# Substitutions in a minibinder against a DUF3034 family protein

The target is a DUF3034 family protein from Pseudomonadota.

Target sequence: MKNSSYLTSVRTMTSVAAGLMMALSTHADGRLIATSGVTQVEGSAGGGLVPWALITGYSEENQTSVSAFHTLTDVQDFRMTVDGIGFSYGNRFELTAAQQRFELKGTAVDIRQEIYGAKYKISGDAIYTSMPQLAAGIQYKRLIDGEIADAVGAKDSDTGTDFYVSATKVHLAALGGYHLLWNATLRATKANQMGLLGYGGDDNNSYKLVPELSALVLLDEGLAVGAEYRYKPDNLSAFKEDRFADVFVAYFPNKNLNLTVAWADLGSIAGSEDQSGLYASITGYFK

Starting binder sequence: SEERRRERERQIKELKEKYKKFMERAARGEVPPLSPLNGPMTLEQFLALLDAPPQGGKMTPIEDFIMRVTFQKHLRRLERQVEEDEQ

Predicted starting complex, target first:
């Protein structure tokens, strides 16, 4: 067991726990509940798999917000945990940092990646304007376990940057009195399995533009059900990639807390097909 | 020291040669039991696995993935140690 890797994991988990405790003691005002979105697997505000045009937390003009999250995804042969923090300013600017740990069950294979995100709301408001809210963002990714990239034949490096634009719109009372949200994201990426298998490959070593789609229905002020479909590039001859998909339920008991569960379908990973299973996530918001 | 560096370079050569031979045999369906890959392995244990008598069968894609990862972990460790001895 590597001391620096263990200490980093303990510090990250401790920070998430402390953040959640502070979130339970604070209350954000002004913005509607659920407009923070949830926290997707790479640390950005949105759904579970897809970053949306929403900005994390509940900050308004000239305010800051801090968030922290923990996600567990437990599929047939793999287990992933994600821990991270987020900052936002003025419902306009979002910064995030997250670490993914991806384990092949029953083995010593453990893959870690750090992800640093930034998002800027370009225009619009998901609820109050007729045009969708638009945002652009980046996710800078660093694969800590570089031997994984070598093992699969990734050709670019241990690091990569994804670029995306998102459009998010809420249609109030559009479904028999229930609110409907949709999101469409276009991502430019070289990442294999979000970067966990490195960047670029022998079948394709250039950026690919892929769509990511989400929809949800608000069943109650703080309760939503939704689904997502996230395309991915297929860069490696050795290991094929499928799209990601989920069906989720998100619960916001207040403006300080989100609990999300889902059934996630991650497709084929490292030659193992039909990787689906439970997704569970908790996010705390301060301010 | 120079003696330590030479030993590590010899280990790198041995690892690469045995791995290459193993993967050629595996392509022909000549694979030993691979349950030892489920846990951590020292370099000596991995080299012994690469030399193990085949019992037939093909590697699954997951076994192939683990084999590749294990090889790269040991190779990178040895290469880092050689770089440290040069400095």
């Amino acid at each position: 067991m590597k001391n620096s890797s263990y200490l980093t994991s303990v510090r990250t988990m401790t920070s998430v726990a402390a953040g959640l405790m502070m979130a339970l003691s604070t209350h954000a005002d002004g913005r509607l509940i659920a407009t923070s979105g949830v926290t997707q697997v790479e640390g950005s505000a949105g759904g579970g798999l897809v970053p949306w045009a929403l900005i994390t937390g509940y900050s308004e003009e000239n305010q800051t917000s801090v968030s922290a999250f923990h996600t567990l995804t437990d599929v047939q042969d793999f287990r992933m945990t994600v821990d991270g923090i987020g900052f936002s300013y003025g419902n306009r600017f979002e910064l995030t940092a997250a670490q993914q740990r991806f384990e092949l069950k029953g083995t010593a294979v453990d893959i870690r990646q750090e992800i640093y995100g930034a998002k800027y709301k370009i225009s619009g408001d998901a609820i109050y304007t007729s045009m969708p809210q638009l945002a652009a963002g980046i996710q800078y990714k660093r694969l800590i376990d570089g031997e994984i990239a070598d093992a699969v034949g990734a050709k670019d490096s241990d690091t990569g940057t994804d670029f995306y634009v998102s459009a998010t719109k809420v249609h109030l009372a559009a479904l028999g009195g229930y609110h409907l949200l949709w999101n469409a994201t276009l991502r430019a990426t070289k990442a294999n399995q979000m970067g966990l298998l490195g960047y670029g490959g022998d079948d394709n070593n250039s950026y690919k533009l892929v769509p990511e789609l989400s929809a949800l229905v608000l069943l109650d002020e703080g309760l939503a059900v939704g689904a997502e479909y996230r395309y991915k590039p297929d860069n490696l001859s050795a290991f094929k990639e499928d799209r990601f998909a989920d069906v989720f339920v998100a619960y916001f008991p207040n403006k300080n807390l989100n609990l999300t569960v889902a059934w996630a379908d991650l497709g084929s990973i490292a030659g193992s097909e039909d990787q689906s299973g439970l997704y569970a996530s908790i996010t705390g918001y301060f301010k | 020291s120079e003696e330590r560096r030479r030993e590590r370079e010899r280990q790198i050569k041995e690892l690469k040669e045995k791995y290459k031979k193993f993967m050629e045999r595996a392509a022909r369906g000549e694979v030993p039991p691979l349950s030892p890959l489920n846990g951590p392995m020292t370099l000596e244990q991995f080299l012994a696995l690469l030399d193990a008598p085949p019992q037939g069968g093909k590697m699954t894609p997951i076994e192939d993935f683990i084999m590749r990862v294990t090889f790269q972990k040991h190779l990178r460790r040895l290469e880092r140690q050689v770089e440290e001895d040069e400095q």

All structures and outcomes here are computed predictions, and none has been confirmed by experiment.

## G39S and K73E

Q: How does the starting design, our first reference, respond to G39S in a loop and K73E in helix 3?

A: The pair is predicted to be advantageous and is carried forward. Binder S39 only grazes target A108, as glycine does. Binder E73 keeps the lysine's contact with target E147, although two negative charges now sit close together. Elsewhere, binder P40 gains target A108 and binder R68 gains target F239, while binder I66 loses target V109. The added packing may help, but neither substitution can be credited alone.

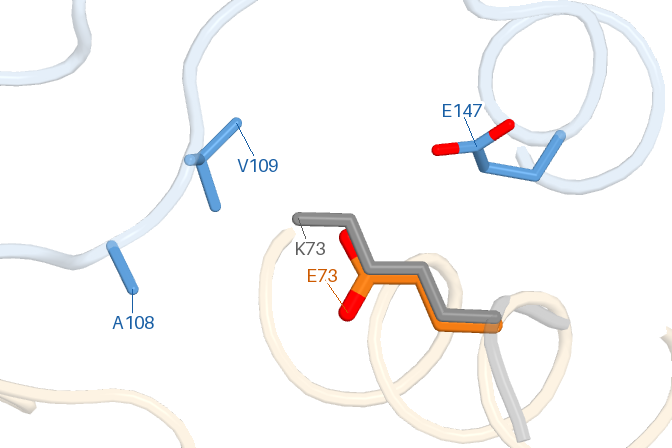
K73E is shown with the old side chain in gray, the new one in orange and target A108, V109 and E147 in blue. These views use one predicted model apiece and draw its polar contacts as dashes; the discussion ignores those that don't recur across predictions.

## Q72Y

Q: What happens when Q72Y puts an aromatic ring on helix 3?

A: This mutant is predicted to bind better and becomes the reference. Both glutamine and tyrosine rest against E147, D150 and A151 on a target helix. Since the partners are unchanged, one possible explanation is that the broad ring covers the same surface more fully.

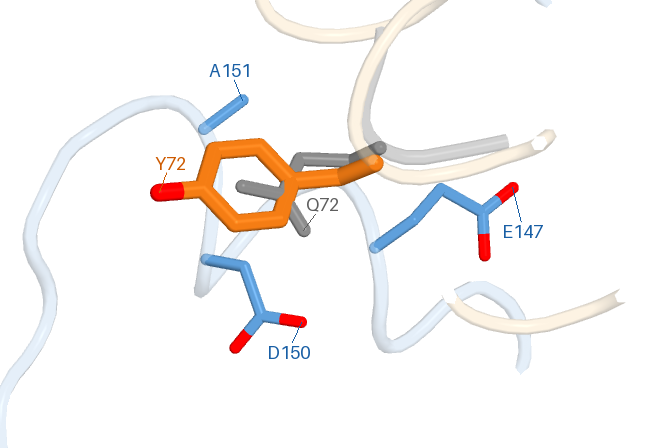
Q72Y is shown beside target E147, D150 and A151.

## F65K

Q: What does F65K, exchanging a ring for a charged chain on helix 3, do?

A: It is predicted to be severely damaging, so F65 stays. In the reference, this phenylalanine nestles among target V152, L197, F239 and A270, all nonpolar. The mutant cannot be placed reliably on the target, leaving its contacts unknown. Lysine probably sacrifices the ring's packing and brings a charge that is costly to bury.

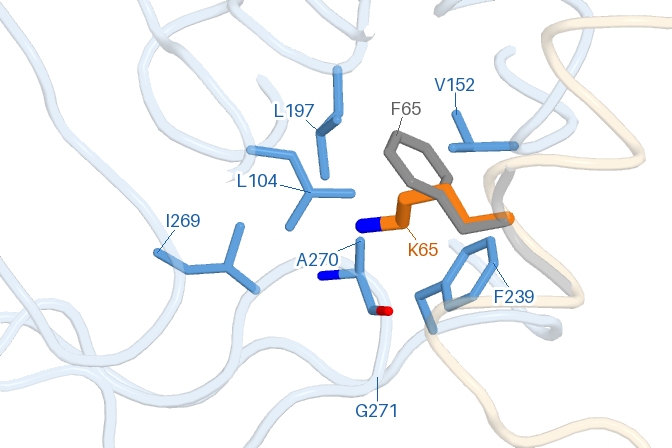
F65K is overlaid on the reference pose, near target V152, L197, F239 and A270.

## I62K and Y72Q

Q: How does helix 3 fare with I62K and the reversion Y72Q?

A: The combination is predicted to be tolerated, with little net change, and is not adopted. Binder I62 touches target L104 and S272; lysine keeps the first contact and hydrogen bonds to the backbone of target K105. Binder Q72 meets the same residues as tyrosine. Because Y72Q undoes an earlier gain, I62K may be offsetting a loss, though this mutant does not separate the two.

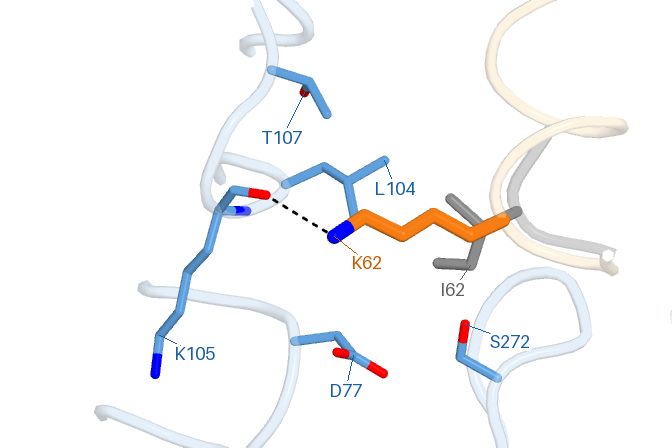
I62K is shown with target D77, L104, K105, T107 and S272.

## N38D

Q: Does it matter if N38D adds a negative charge to a binder loop?

A: Predicted binding is essentially unchanged, and the reference keeps N38. Asparagine and aspartate are similar in size, and both only brush the target loop at G106, T107 and A108. Such light contact may explain why the charge matters little.

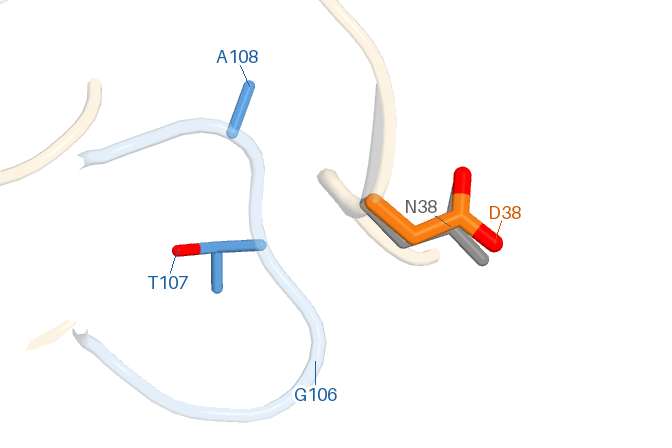
N38D is shown next to target G106, T107 and A108.

## R68Q and R76L

Q: What follows when R68Q and R76L replace two arginines on helix 3?

A: The mutant is predicted to bind far worse and is dropped. In the reference, binder R68 hydrogen bonds to the backbone of target A151 and lies against A151 and F239. Binder R76 hydrogen bonds to the backbone of target G146, touches G146 and E147, and forms salt bridges with target D150 and D158. No dependable arrangement emerges for the mutant. Losing these polar anchors is a plausible cause, but each substitution's share is unknown.

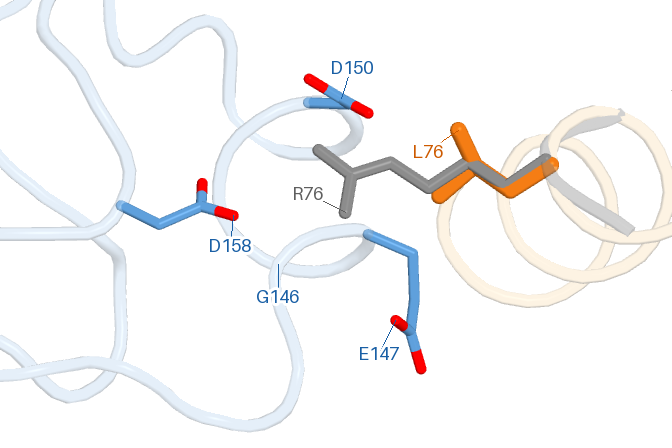
R76L is overlaid on the reference pose, with target G146, E147, D150 and D158.

## R68I

Q: What is the effect of R68I, with binder R76 left in place?

A: It is expected to reduce affinity sharply, and the reference stands. The mutant's position on the target is uncertain, but the result shows that binder R68 matters in its own right. A short, branched isoleucine side chain cannot hydrogen bond to the backbone of target A151 and may not reach target F239.

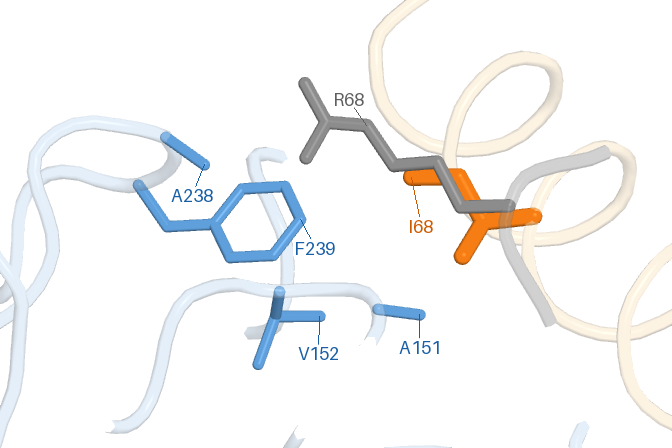
R68I is shown with target A151, V152, A238 and F239.

## N38D and I66F

Q: What if the loop substitution N38D is paired with I66F in helix 3?

A: The modelled interaction gets stronger, and both substitutions enter the reference. Binder D38 still only skims the target. Binder I66 contacts target L104 and T107, whereas phenylalanine contacts T107 and V109. Binder L37 now also meets target T107 and forms a backbone-to-backbone hydrogen bond with target A108. Binder I62 gains target D77, while binder F65 loses target F239.

Since N38D alone is neutral, I66F is the likelier cause, perhaps because its larger ring helps seat this target loop against the binder.

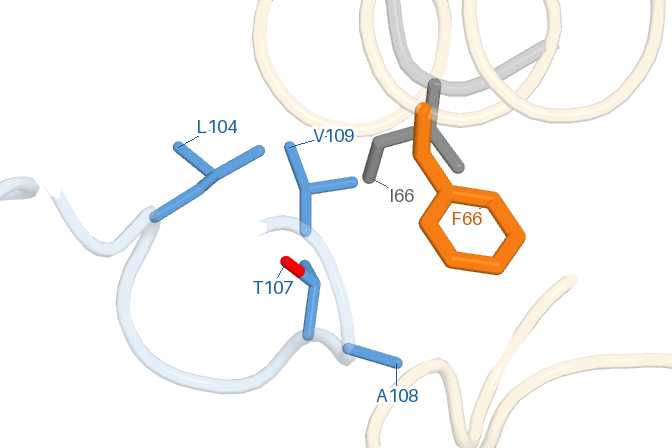
I66F is shown against target L104, T107, A108 and V109.

## I62Y and E73H

Q: How does the binder respond when I62Y and E73H add rings to helix 3?

A: The pair is predicted to be highly damaging and is discarded. In the reference, binder I62 sits against target D77 and L104, and binder E73 lies near the like charge of target E147. The mutant has no trustworthy placement, so contacts cannot explain the loss. Tyrosine might crowd its site, but histidine could also be responsible.

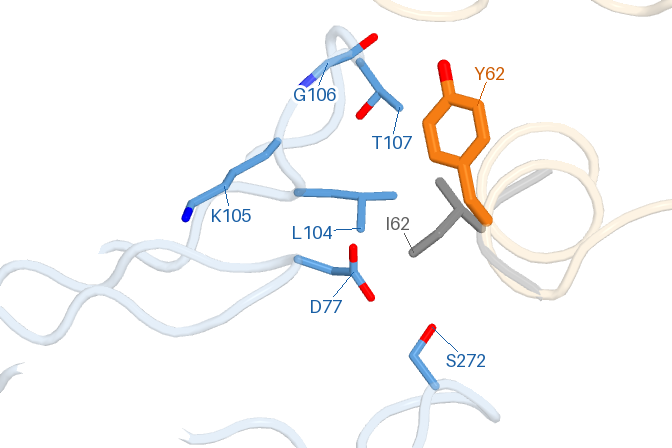
I62Y is overlaid on the reference pose, near target D77, L104, K105 and S272.

## R68M

Q: What does R68M, offering a flexible, uncharged chain on helix 3, do?

A: The modelled interaction gets much weaker, so arginine remains. Methionine still touches target A151, but lacks the hydrogen bond to its backbone and the contact with target F239. Binder I62 also trades target L104 for F78. Together with R68I, this suggests that nonpolar bulk cannot replace arginine's combination of reach and hydrogen bonding.

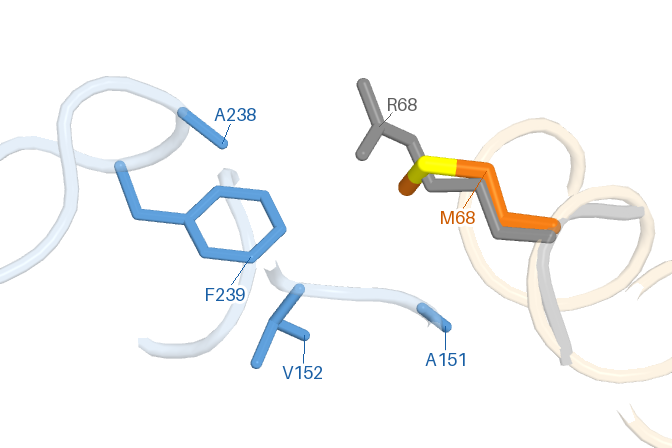
R68M is shown with target A151, V152, A238 and F239.

## P61E and V69A

Q: What comes of making P61E and V69A together in helix 3?

A: They are expected to reduce affinity greatly, and neither is kept. Binder E61 touches target G271, as proline does. Binder V69 fits against target I148 and V109, but the smaller alanine scarcely reaches them. Binder F65 also loses target V152 and L197, and binder R68 loses target F239. The nonpolar core appears to loosen, although removing the rigid proline may contribute as well as shrinking the valine.

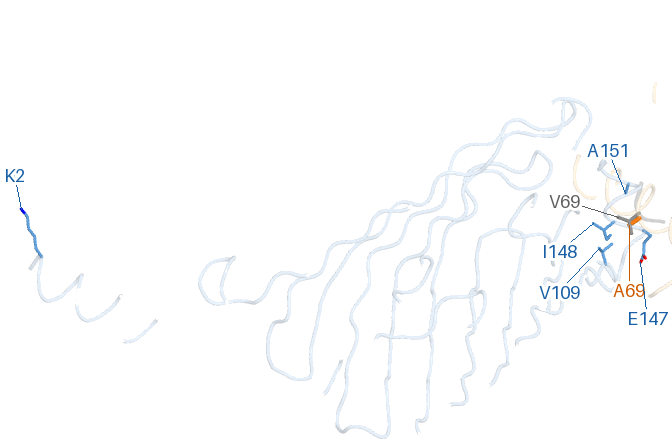
V69A is shown near target V109, E147, I148 and A151.

## D38E and E73V

Q: How do D38E in the loop and E73V in helix 3 compare with the reference?

A: This mutant is predicted to bind worse and is set aside. The longer binder E38 makes firmer contact with target G106, and binder V73 rests on target E147 without the glutamate's like charge. Both look helpful locally, yet binder R68 loses its packing against target A151, while binder I62 gains target F78. The disturbance at R68 may matter, but the contacts give no clear explanation.

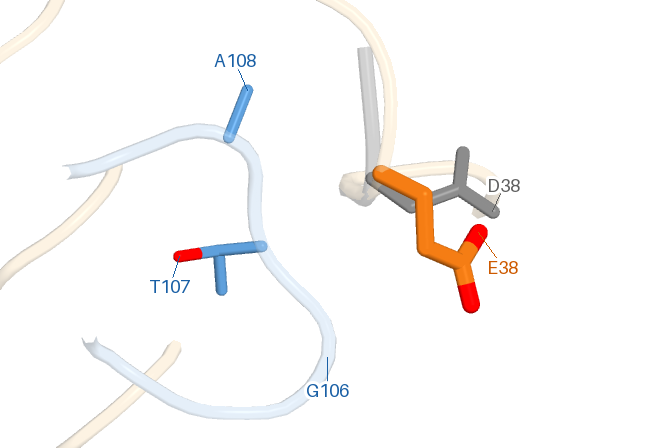
D38E is shown beside target G106, T107 and A108.

## I62K

Q: What does I62K do alone, with binder Y72 retained?

A: It is expected to enhance affinity, and the mutant becomes the reference. Lysine preserves the isoleucine's contacts with target D77 and L104 and adds T107. It also forms a salt bridge with D77 and a hydrogen bond to the backbone of target K105. Its hydrocarbon stem and charged tip seem to suit this mixed site, outweighing the contacts lost between binder F65 and target L104 and between binder F66 and target V109. This supports the idea that Y72Q masks a benefit in the earlier pairing.

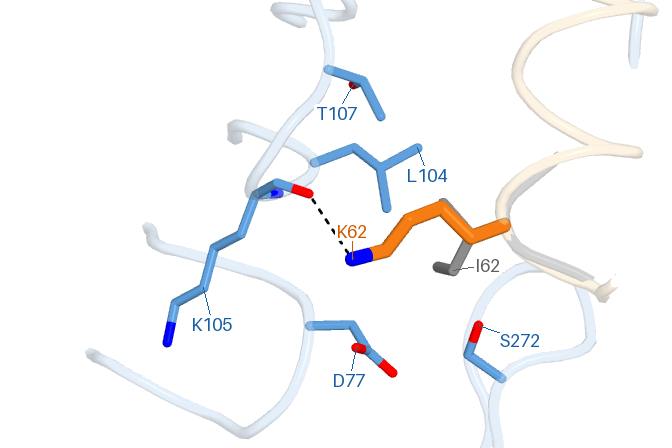
I62K is shown among target D77, L104, K105, T107 and S272.

## K58T

Q: Does it matter if K58T removes a positive charge from a binder loop?

A: The substitution is predicted to be tolerated, without clear gain, and is not carried forward. Neither lysine nor threonine makes lasting contact with the target, which fits the result. Binder E73 picks up packing against target E147, to no evident effect.

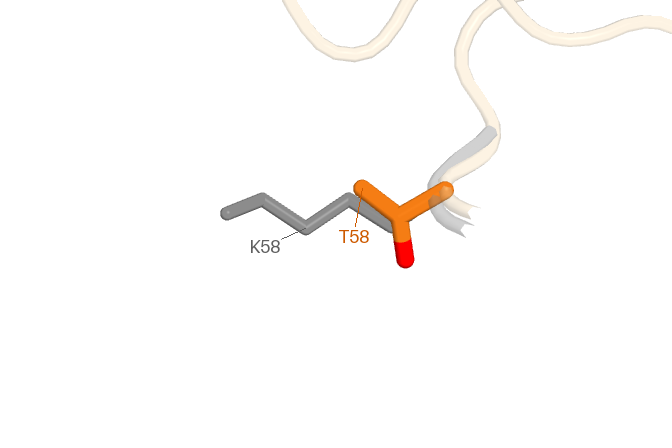
K58T is shown with no target residue close enough to draw.

## What this target wants from a binder

The best design carries N38D, G39S, I62K, I66F, Q72Y and K73E. It is predicted to bind far better than the start, with a confidently modelled interface.

Final binder sequence: SEERRRERERQIKELKEKYKKFMERAARGEVPPLSPLDSPMTLEQFLALLDAPPQGGKMTPKEDFFMRVTFYEHLRRLERQVEEDEQ

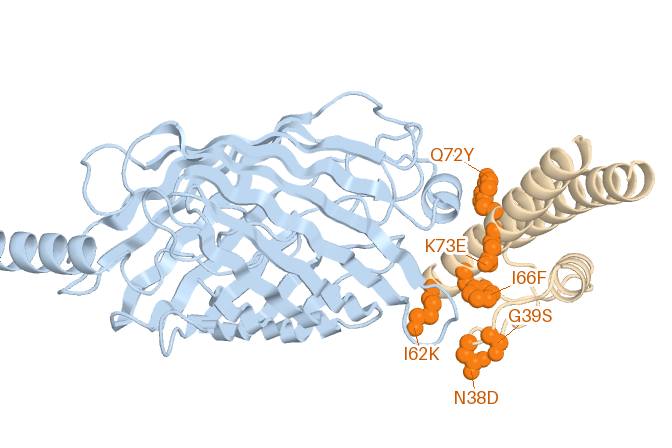
The final complex shows the target in pale blue and the binder in pale orange, with side chains that differ from the start as orange spheres.

The predictions favor a binder helix with a nonpolar center. Binder F65 supplies a ring against target I111, V152, L197 and A270, while binder V69 fills the space by target V109 and I148. Aromatic side chains are also favored at binder 66, against target T107, and at binder 72, along the target helix.

Around this center, the predictions favor long, positive side chains that hydrogen bond to the target backbone: binder K62 to target K105, R68 to A151, and R76 to G146. K62 also pairs with target D77, and R76 with target D150 and D158. In the binder loop, L37 and P40 add contact with target T107 and A108, whereas N38D and K58T make little difference.

The clearest things to avoid are lysine at binder 65 and nonpolar replacements for binder R68. The predictions also disfavor R68Q with R76L, I62Y with E73H, P61E with V69A, and D38E with E73V, although those warnings apply to the pairs and leave individual effects uncertain.